# Mutating a minibinder against dynein light chain

The target is dynein light chain, with the sequence: MSKPVEHKVVIKSVDMADEMQTDCIDVITSAVEKFSVEKDMAASIKREFDKKYQPTWHCIVGKRFGSYVTHETRHFIYMYIDEYAVLLFKSG

The starting binder is: MRKEVKFPNMTIVLEEDKELGVVDLIIHRKDGSAFAGNIPAKMEKAVEKQLELVEKIEELAKEGKSDDSEEVQELVEELEDYRMEKVEEAQKEQ

Backbone model:
């Protein structure tokens, strides 16, 4: 029997519909499991969201960053998965 | 530690996560402007300064000052500028 892969997810700030938030957590978790480079994680997450929820999404993944952005209403999440801070929002 | 100041059009959160060893600052405005990021909790003087600024903003809120008053806006700008400076210091250049 295989052990489930577990990650610690903490939502820090969100302005997003519940279903979309659940999709964020799933997509972000998959990206962290699939890629080892933060830029590749961010690119994967952004592409998934552009495809499912239409362009234009922006994503930052890192252990240490600051940000100042303007987002479309109901299209913003800032969260942690393990040590990674993830910012995902739609603008444009 | 967690400090939250709520205005009708702006929420400020300064929060430490002891497990991750970081302190987040999140300033989220009703118009969709969002300032978000973390610094290492071990930057103790920086954390203390930011907490001091947030506490000053909280006092103005308790006095009935609005989020668009000059006094509140000046402190929020100072907090934002200071935090970005400390984020840059925490990031190692490679």
């Amino acid at each position: 029997m295989s052990k489930p892969v577990e990650h610690k997810v903490v939502i820090k700030s969100v302005d997003m519909a519940d279903e979309m938030q659940t999709d964020c957590i799933d997509v972000i978790t998959s990206a962290v499991e699939k890629f080892s480079v933060e830029k590749d994680m961010a690119a994967s997450i952004k592409r998934e969201f552009d495809k499912k929820y239409q362009p234009t999404w922006h994503c930052i993944v890192g252990k240490r960053f600051g940000s100042y952005v303007t987002h479309e209403t109901r299209h913003f999440i800032y969260m942690y998965i393990d040590e990674y801070a993830v910012l995902l929002f739609k603008s444009g | 530690m967690r400090k939250e100041v709520k205005f009708p059009n702006m929420t400020i959160v300064l929060e430490e996560d002891k497990e991750l060893g970081v302190v987040d600052l999140i300033i989220h405005r009703k118009d969709g402007s969002a300032f978000a990021g973390n610094i290492p909790a071990k930057m103790e003087k920086a954390v203390e300064k930011q907490l001091e600024l947030v506490e000053k903003i909280e006092e103005l809120a308790k006095e009935g000052k609005s989020d668009d008053s000059e006094e509140v806006q000046e402190l929020v700008e100072e907090l934002e500028d200071y935090r970005m400076e400390k984020v840059e210091e925490a990031q190692k250049e490679q």

All structures and outcomes here are computed predictions, untested by experiment.

## Mutant 1: I26S and A34V

Predicted binding under I26S and A34V is greatly impaired. On the binder's third strand, I26 lies against target K12, S13 and Y78, and the small, polar serine keeps none of these contacts. On the fourth strand, V34 retains alanine's backbone hydrogen bond to target V69 and its packing on target F76. Losing isoleucine is the likelier cause, though the mutations are not tested separately. The starting design remains the incumbent, the best so far.

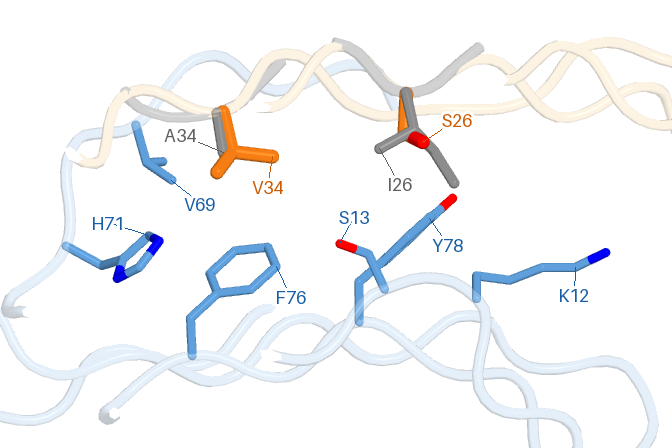
A34V and I26S near target K12, S13, V69, F76 and Y78, with old side chains gray, new ones orange and target residues blue. Throughout, dashed lines are the polar contacts of just the one model drawn; a bond that most other predictions lack is treated as absent in the text.

## Mutant 2: H28Q and E80I

With H28Q and E80I, the modelled interface is better than the incumbent's. On the third strand, Q28 keeps histidine's hydrogen bond to target H71 but gives up target S13 and F76. On the second helix, I80 rests on target Y68 as glutamate does, and a hydrophobic side chain may suit that ring better. Binder D17 also gains a salt bridge to target K12. Both mutations are carried forward.

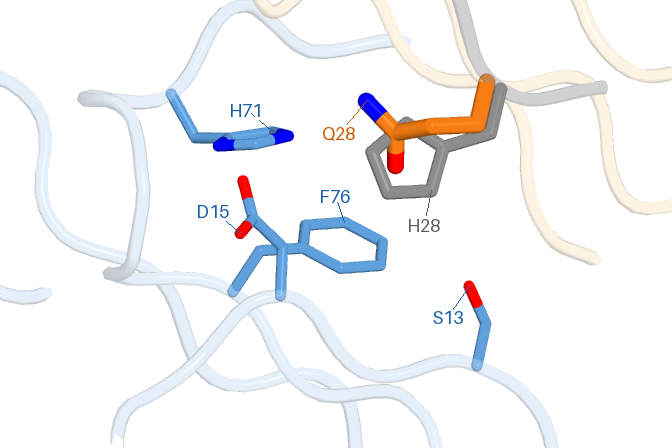
H28Q beside target S13, D15, H71 and F76.

## Mutant 3: A34W and N38W

After A34W and N38W, predicted affinity is much lower. In the incumbent, A34 and N38 pair with the backbone of target V69 and F65, respectively, and N38 also hydrogen-bonds to target Y80. The mutant cannot be placed reliably on the target, perhaps because closely paired strands leave too little room for tryptophan.

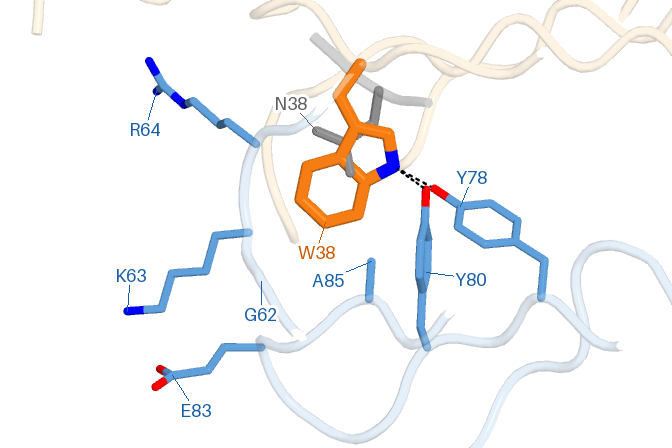
N38W among target K63, R64, Y78 and Y80.

## Mutant 4: A34S and A36P

Consider A34S and A36P, which are predicted to hurt binding. Both fourth-strand residues keep their contacts, and P36 adds packing on target S67 and L87. However, binder M84 and V87 lose their hold on target G66 and F65. Proline, rigid and lacking an amide hydrogen, may strain the strand pairing.

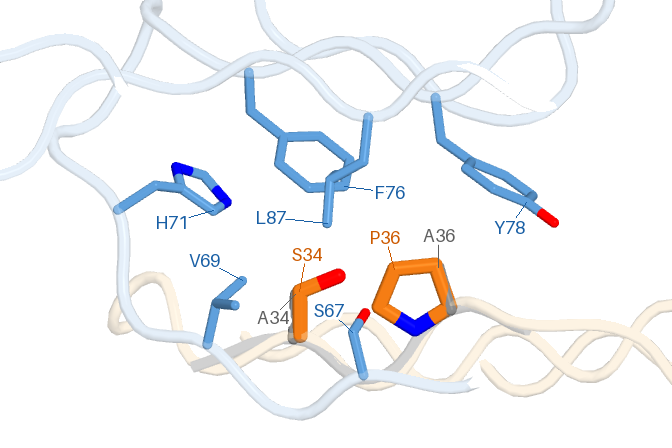
A36P and A34S with target S67, V69, F76, Y78 and L87.

## Mutant 5: G32H and P40Y

When G32H and P40Y are applied, binding is expected to weaken sharply. At one end of the fourth strand, H32 keeps glycine's backbone bonds to target H71 and adds packing on target H71 and T73. At the other, Y40 meets target R64 as proline does. These contacts do not explain the loss.

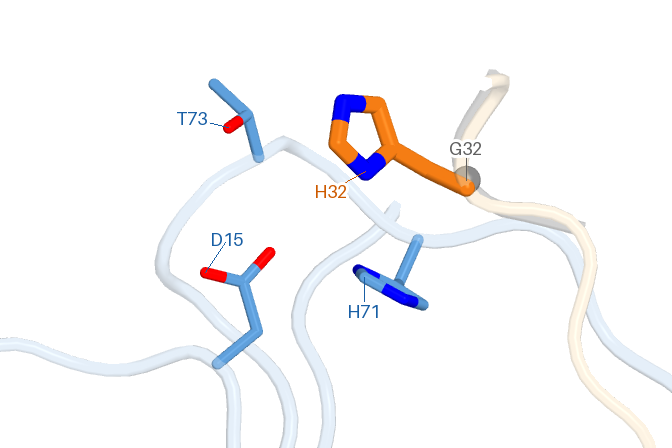
G32H near target D15, H71 and T73.

## Mutant 6: A34E and F35Y

The binder is altered by A34E and F35Y, and its predicted grip loosens greatly. In the incumbent, A34 sits against target F76, and F35 against target S67 and Y68. No dependable bound arrangement emerges for the mutant. Pressing a charged carboxylate against an aromatic surface is a plausible cause, though tyrosine's extra hydroxyl may contribute.

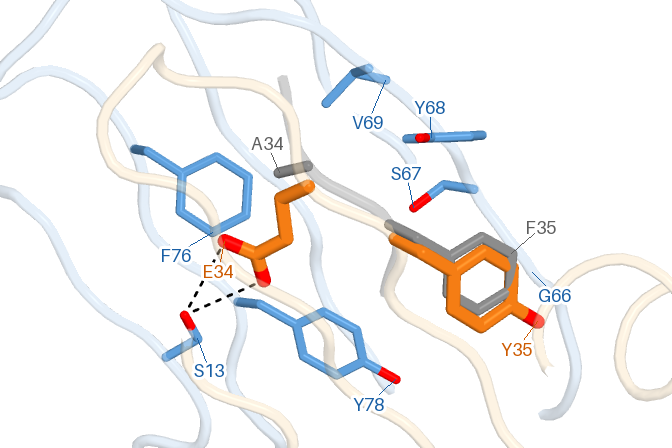
A34E and F35Y beside target S67, Y68, V69 and F76.

## Mutant 7: F35H and V87Y

Predicted binding under F35H and V87Y is roughly preserved. H35 trades phenylalanine's packing on target S67 and Y68 for a hydrogen bond to the S67 backbone. On the second helix, position 87 shifts its contact from target F65 to G66. Gains and losses appear to balance, and the incumbent stays.

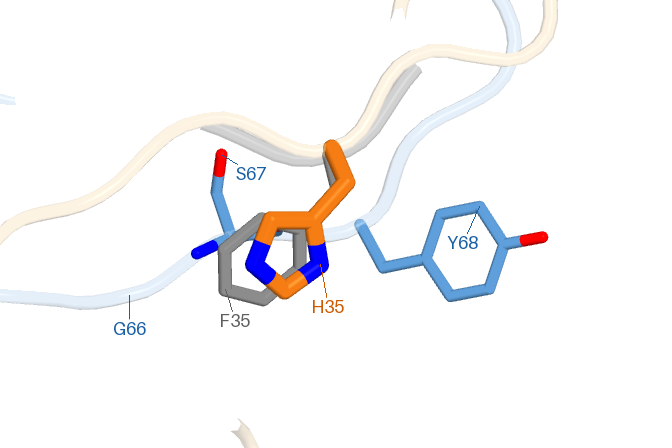
F35H with target G66, S67 and Y68.

## Mutant 8: D31N and S33E

With D31N and S33E, the computed interface improves on the incumbent's. Binder loop position 31 only grazes target T70, before and after. On the fourth strand, S33 merely brushes the target, whereas the longer glutamate hydrogen-bonds to target Y68. That bond may explain the gain, though removing the charge at 31 could also matter. Both mutations join the incumbent.

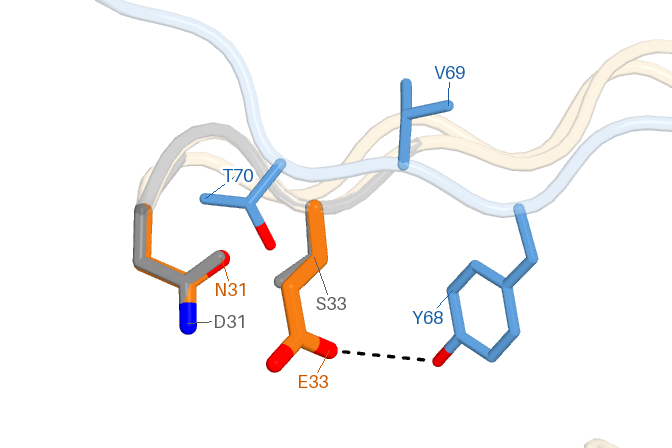
S33E and D31N near target Y68, V69 and T70.

## Mutant 9: V47T, S66P and E77D

After V47T, S66P and E77D, predicted affinity is higher. These positions lie in the binder's first helix, a loop and the second helix, and none touches the target steadily in either design. Binder N38 gains packing on target R64 and a further hydrogen bond to the target F65 backbone, suggesting an indirect effect through the fold. All three mutations are carried forward.

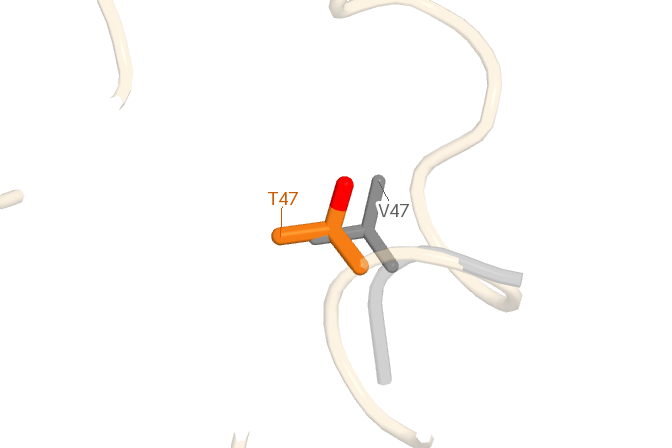
V47T, with no target residue close enough to draw.

## Mutant 10: L20S and A36V

Take L20S and A36V, which leave predicted binding about the same. Serine gives up the loop leucine's packing on target V10 and Y80. V36 loses a hydrogen bond to target S67 but keeps the backbone pairing, and reaches target L87 as well as Y78. New hydrophobic contact may offset what is lost. The incumbent is retained.

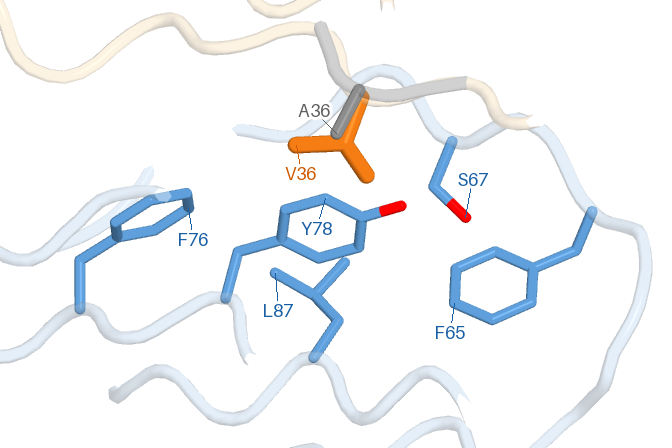
A36V among target F65, S67, F76, Y78 and L87.

## Mutant 11: R29K and E33A

When R29K and E33A are applied, binding is expected to weaken. Third-strand position 29 hardly reaches target Y68 with either side chain, while alanine cannot make glutamate's hydrogen bond to that tyrosine. The result supports a useful role for binder E33 without isolating it.

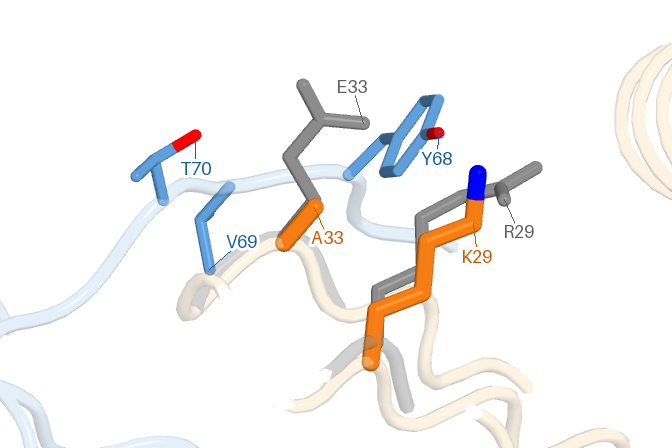
E33A and R29K beside target Y68, V69 and T70.

## Mutant 12: L20R and E33S

L20R and E33S alter the binder so that its modelled grip is far looser. R20 stays against target Y80 and bonds to the backbone of target D82, but loses leucine's contact with target V10. S33 forfeits the hydrogen bond to target Y68. Arginine's positive charge may also be unwelcome near target K8 and K12.

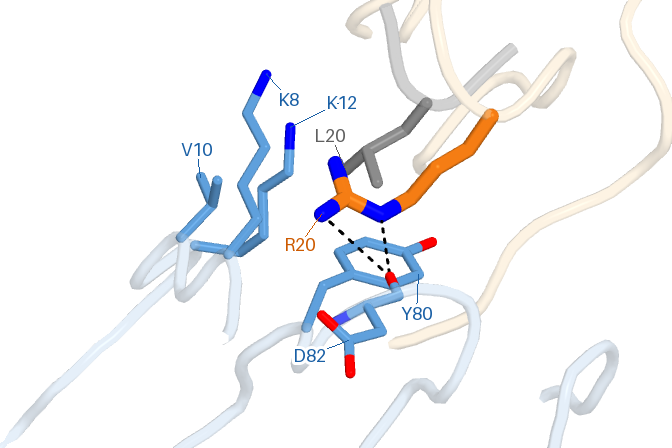
L20R with target K8, V10, K12, Y80 and D82.

## Mutant 13: I26W and G32L

Predicted binding under I26W and G32L is severely impaired. W26 still touches target K12 and S13 but loses target Y78, suggesting that bulk cannot replace isoleucine's fit. L32 keeps the backbone pairing and adds packing on target H71, E72 and T73. Glycine may allow a backbone shape that both leucine and histidine resist.

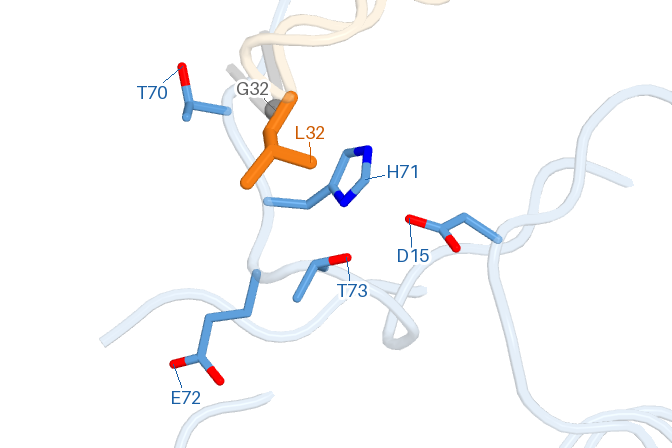
G32L near target T70, H71, E72 and T73.

## Mutant 14: V22K, R29F and Q91Y

With V22K, R29F and Q91Y, the modelled interface is far worse than the incumbent's. On the second helix, Y91 loses glutamine's packing on target R64 and its bond to that residue's backbone. Third-strand K22 keeps valine's contact with target Y80 and bonds to the target K63 backbone, while binder N38 loses bonds to target K63 and F65. Position 29 remains marginal. Disruption around the target's K63–R64 loop is a plausible cause.

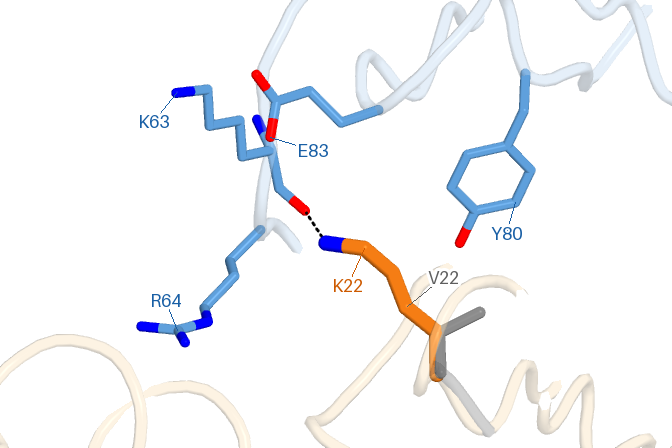
V22K beside target K63, R64, Y80 and E83.

## Mutant 15: I26V, A36G and P40Q

After I26V, A36G and P40Q, computed affinity is much lower. V26 no longer reaches target K12, G36 keeps its backbone pairing but loses target Y78, and Q40 only skims target R64, where proline packs. Each mutation removes nonpolar contact, and the losses probably accumulate. Glycine may also make the middle of the strand too flexible.

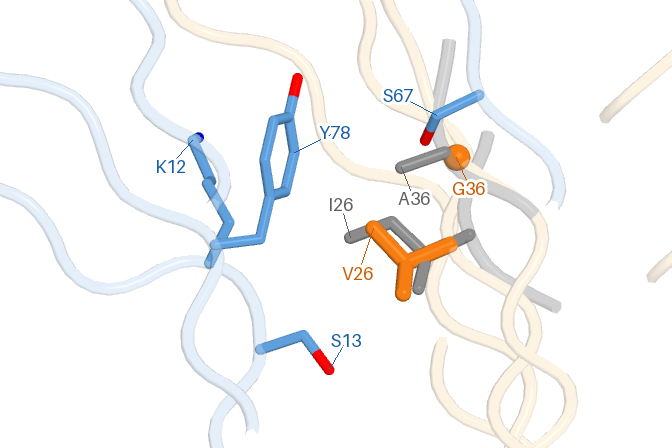
A36G and I26V with target K12, S13, S67 and Y78.

## Mutant 16: D17E, E19D and Q94K

Now consider D17E, E19D and Q94K, which are predicted to hurt binding. Second-strand E17 keeps the salt bridge to target K12 and adds packing there. In the adjoining loop, the shorter D19 keeps the bridge to target K8 but loses its packing. Terminal K94 drops glutamine's faint contact with target K63 and R64, possibly through charge repulsion.

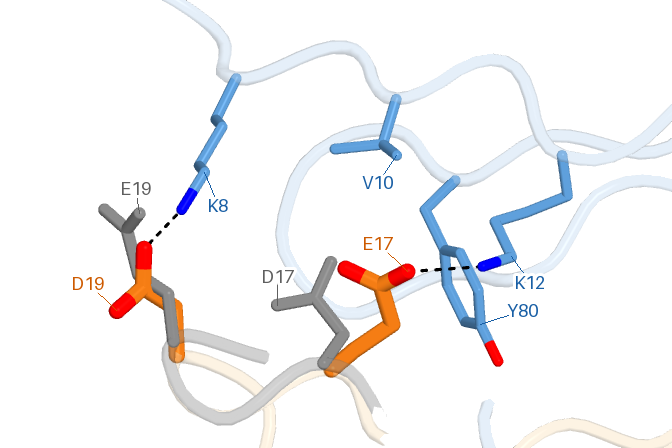
D17E and E19D near target K8, V10, K12 and Y80.

## Mutant 17: G32H and F35S

When G32H and F35S are applied, modelled binding weakens. H32 again adds packing on target H71 and T73. S35 still touches target Y68 and gains a bond to the target S67 backbone. The contacts offer little explanation, though every mutant so far that replaces G32 fares worse.

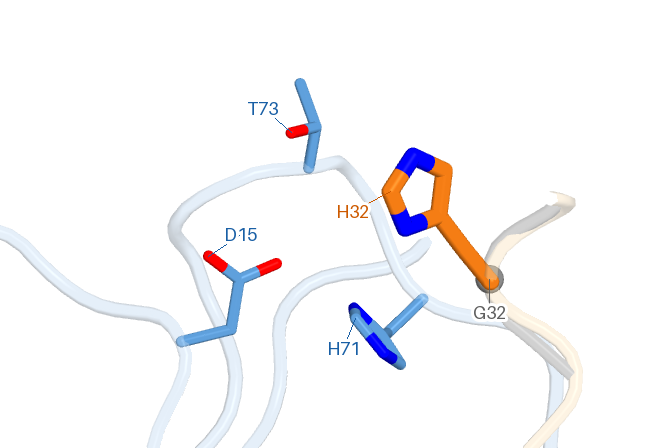
G32H with target D15, H71 and T73.

## Mutant 18: E33L, A36S and V87M

The binder receives E33L, A36S and V87M, and its predicted grip loosens. L33 replaces the hydrogen bond to target Y68 with packing. S36 keeps alanine's contacts but brings a hydroxyl to the largely hydrophobic surface around target Y78. Either change could be costly. Position 87 moves from target F65 to G66, a shift tolerated in mutant 7.

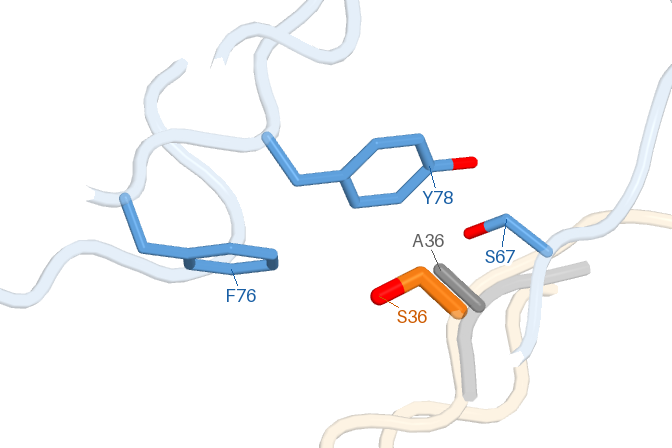
A36S beside target S67, F76 and Y78.

## Mutant 19: I26E and I39R

Predicted binding under I26E and I39R is greatly impaired. In the incumbent, I26 covers target K12, S13 and Y78, while fourth-strand I39 scarcely meets target R64. The mutant's placement is too uncertain to assign contacts. Replacing two hydrophobic strand residues with charged ones may disturb the interface, the binder's own fold, or both.

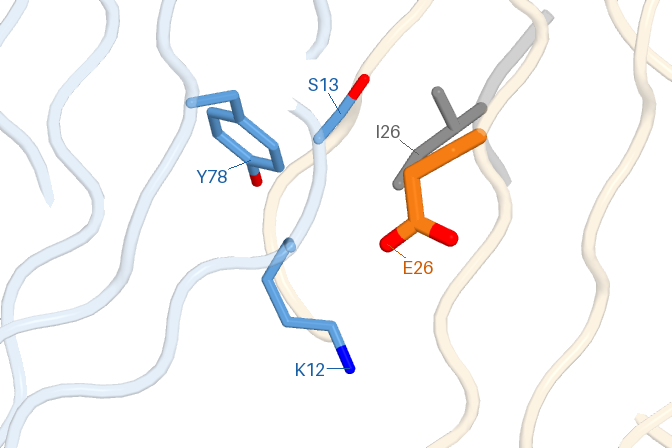
I26E near target K12, S13 and Y78.

## The final design and what the target favors

The best design is mutant 9, which carries H28Q, D31N, S33E, V47T, S66P, E77D and E80I. Its interface is modelled with confidence, and it is predicted to bind far better than the start.

Its sequence is: MRKEVKFPNMTIVLEEDKELGVVDLIIQRKNGEAFAGNIPAKMEKATEKQLELVEKIEELAKEGKPDDSEEVQELVDELIDYRMEKVEEAQKEQ

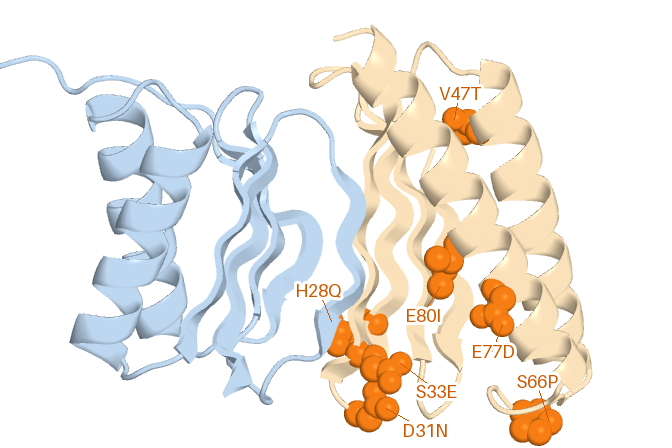
The final complex, with the target pale blue, the binder pale orange and side chains that differ from the start as orange spheres.

The predictions favor a binder strand whose positions 32, 34, 36 and 38 pair with the backbone of target H71, V69, S67 and F65. Because mutations come in groups, individual preferences are inferences: glycine at 32, alanine at 34, a small hydrophobic residue such as alanine or valine at 36, and hydrogen-bonding asparagine at 38.

Around this strand, the predictions favor isoleucine at 26 against target Y78, and glutamine at 28 bonding to target H71. Target Y68 appears best served by glutamate at 33, a ring at 35 and a hydrophobic residue at 80. Binder E15, D17 and E19 complement target K8 and K12, binder L20, V22 and D24 meet target Y80, and binder P40 and Q91 hold target R64.

The predictions disfavor mutants that replace I26 or E33, enlarge positions 32 or 34, put proline, glycine or serine at 36, or add positive charge near the target's lysines and R64. Extra contacts alone are a poor guide: the modelled target favors side chains that fit closely while leaving the strand pairing undisturbed.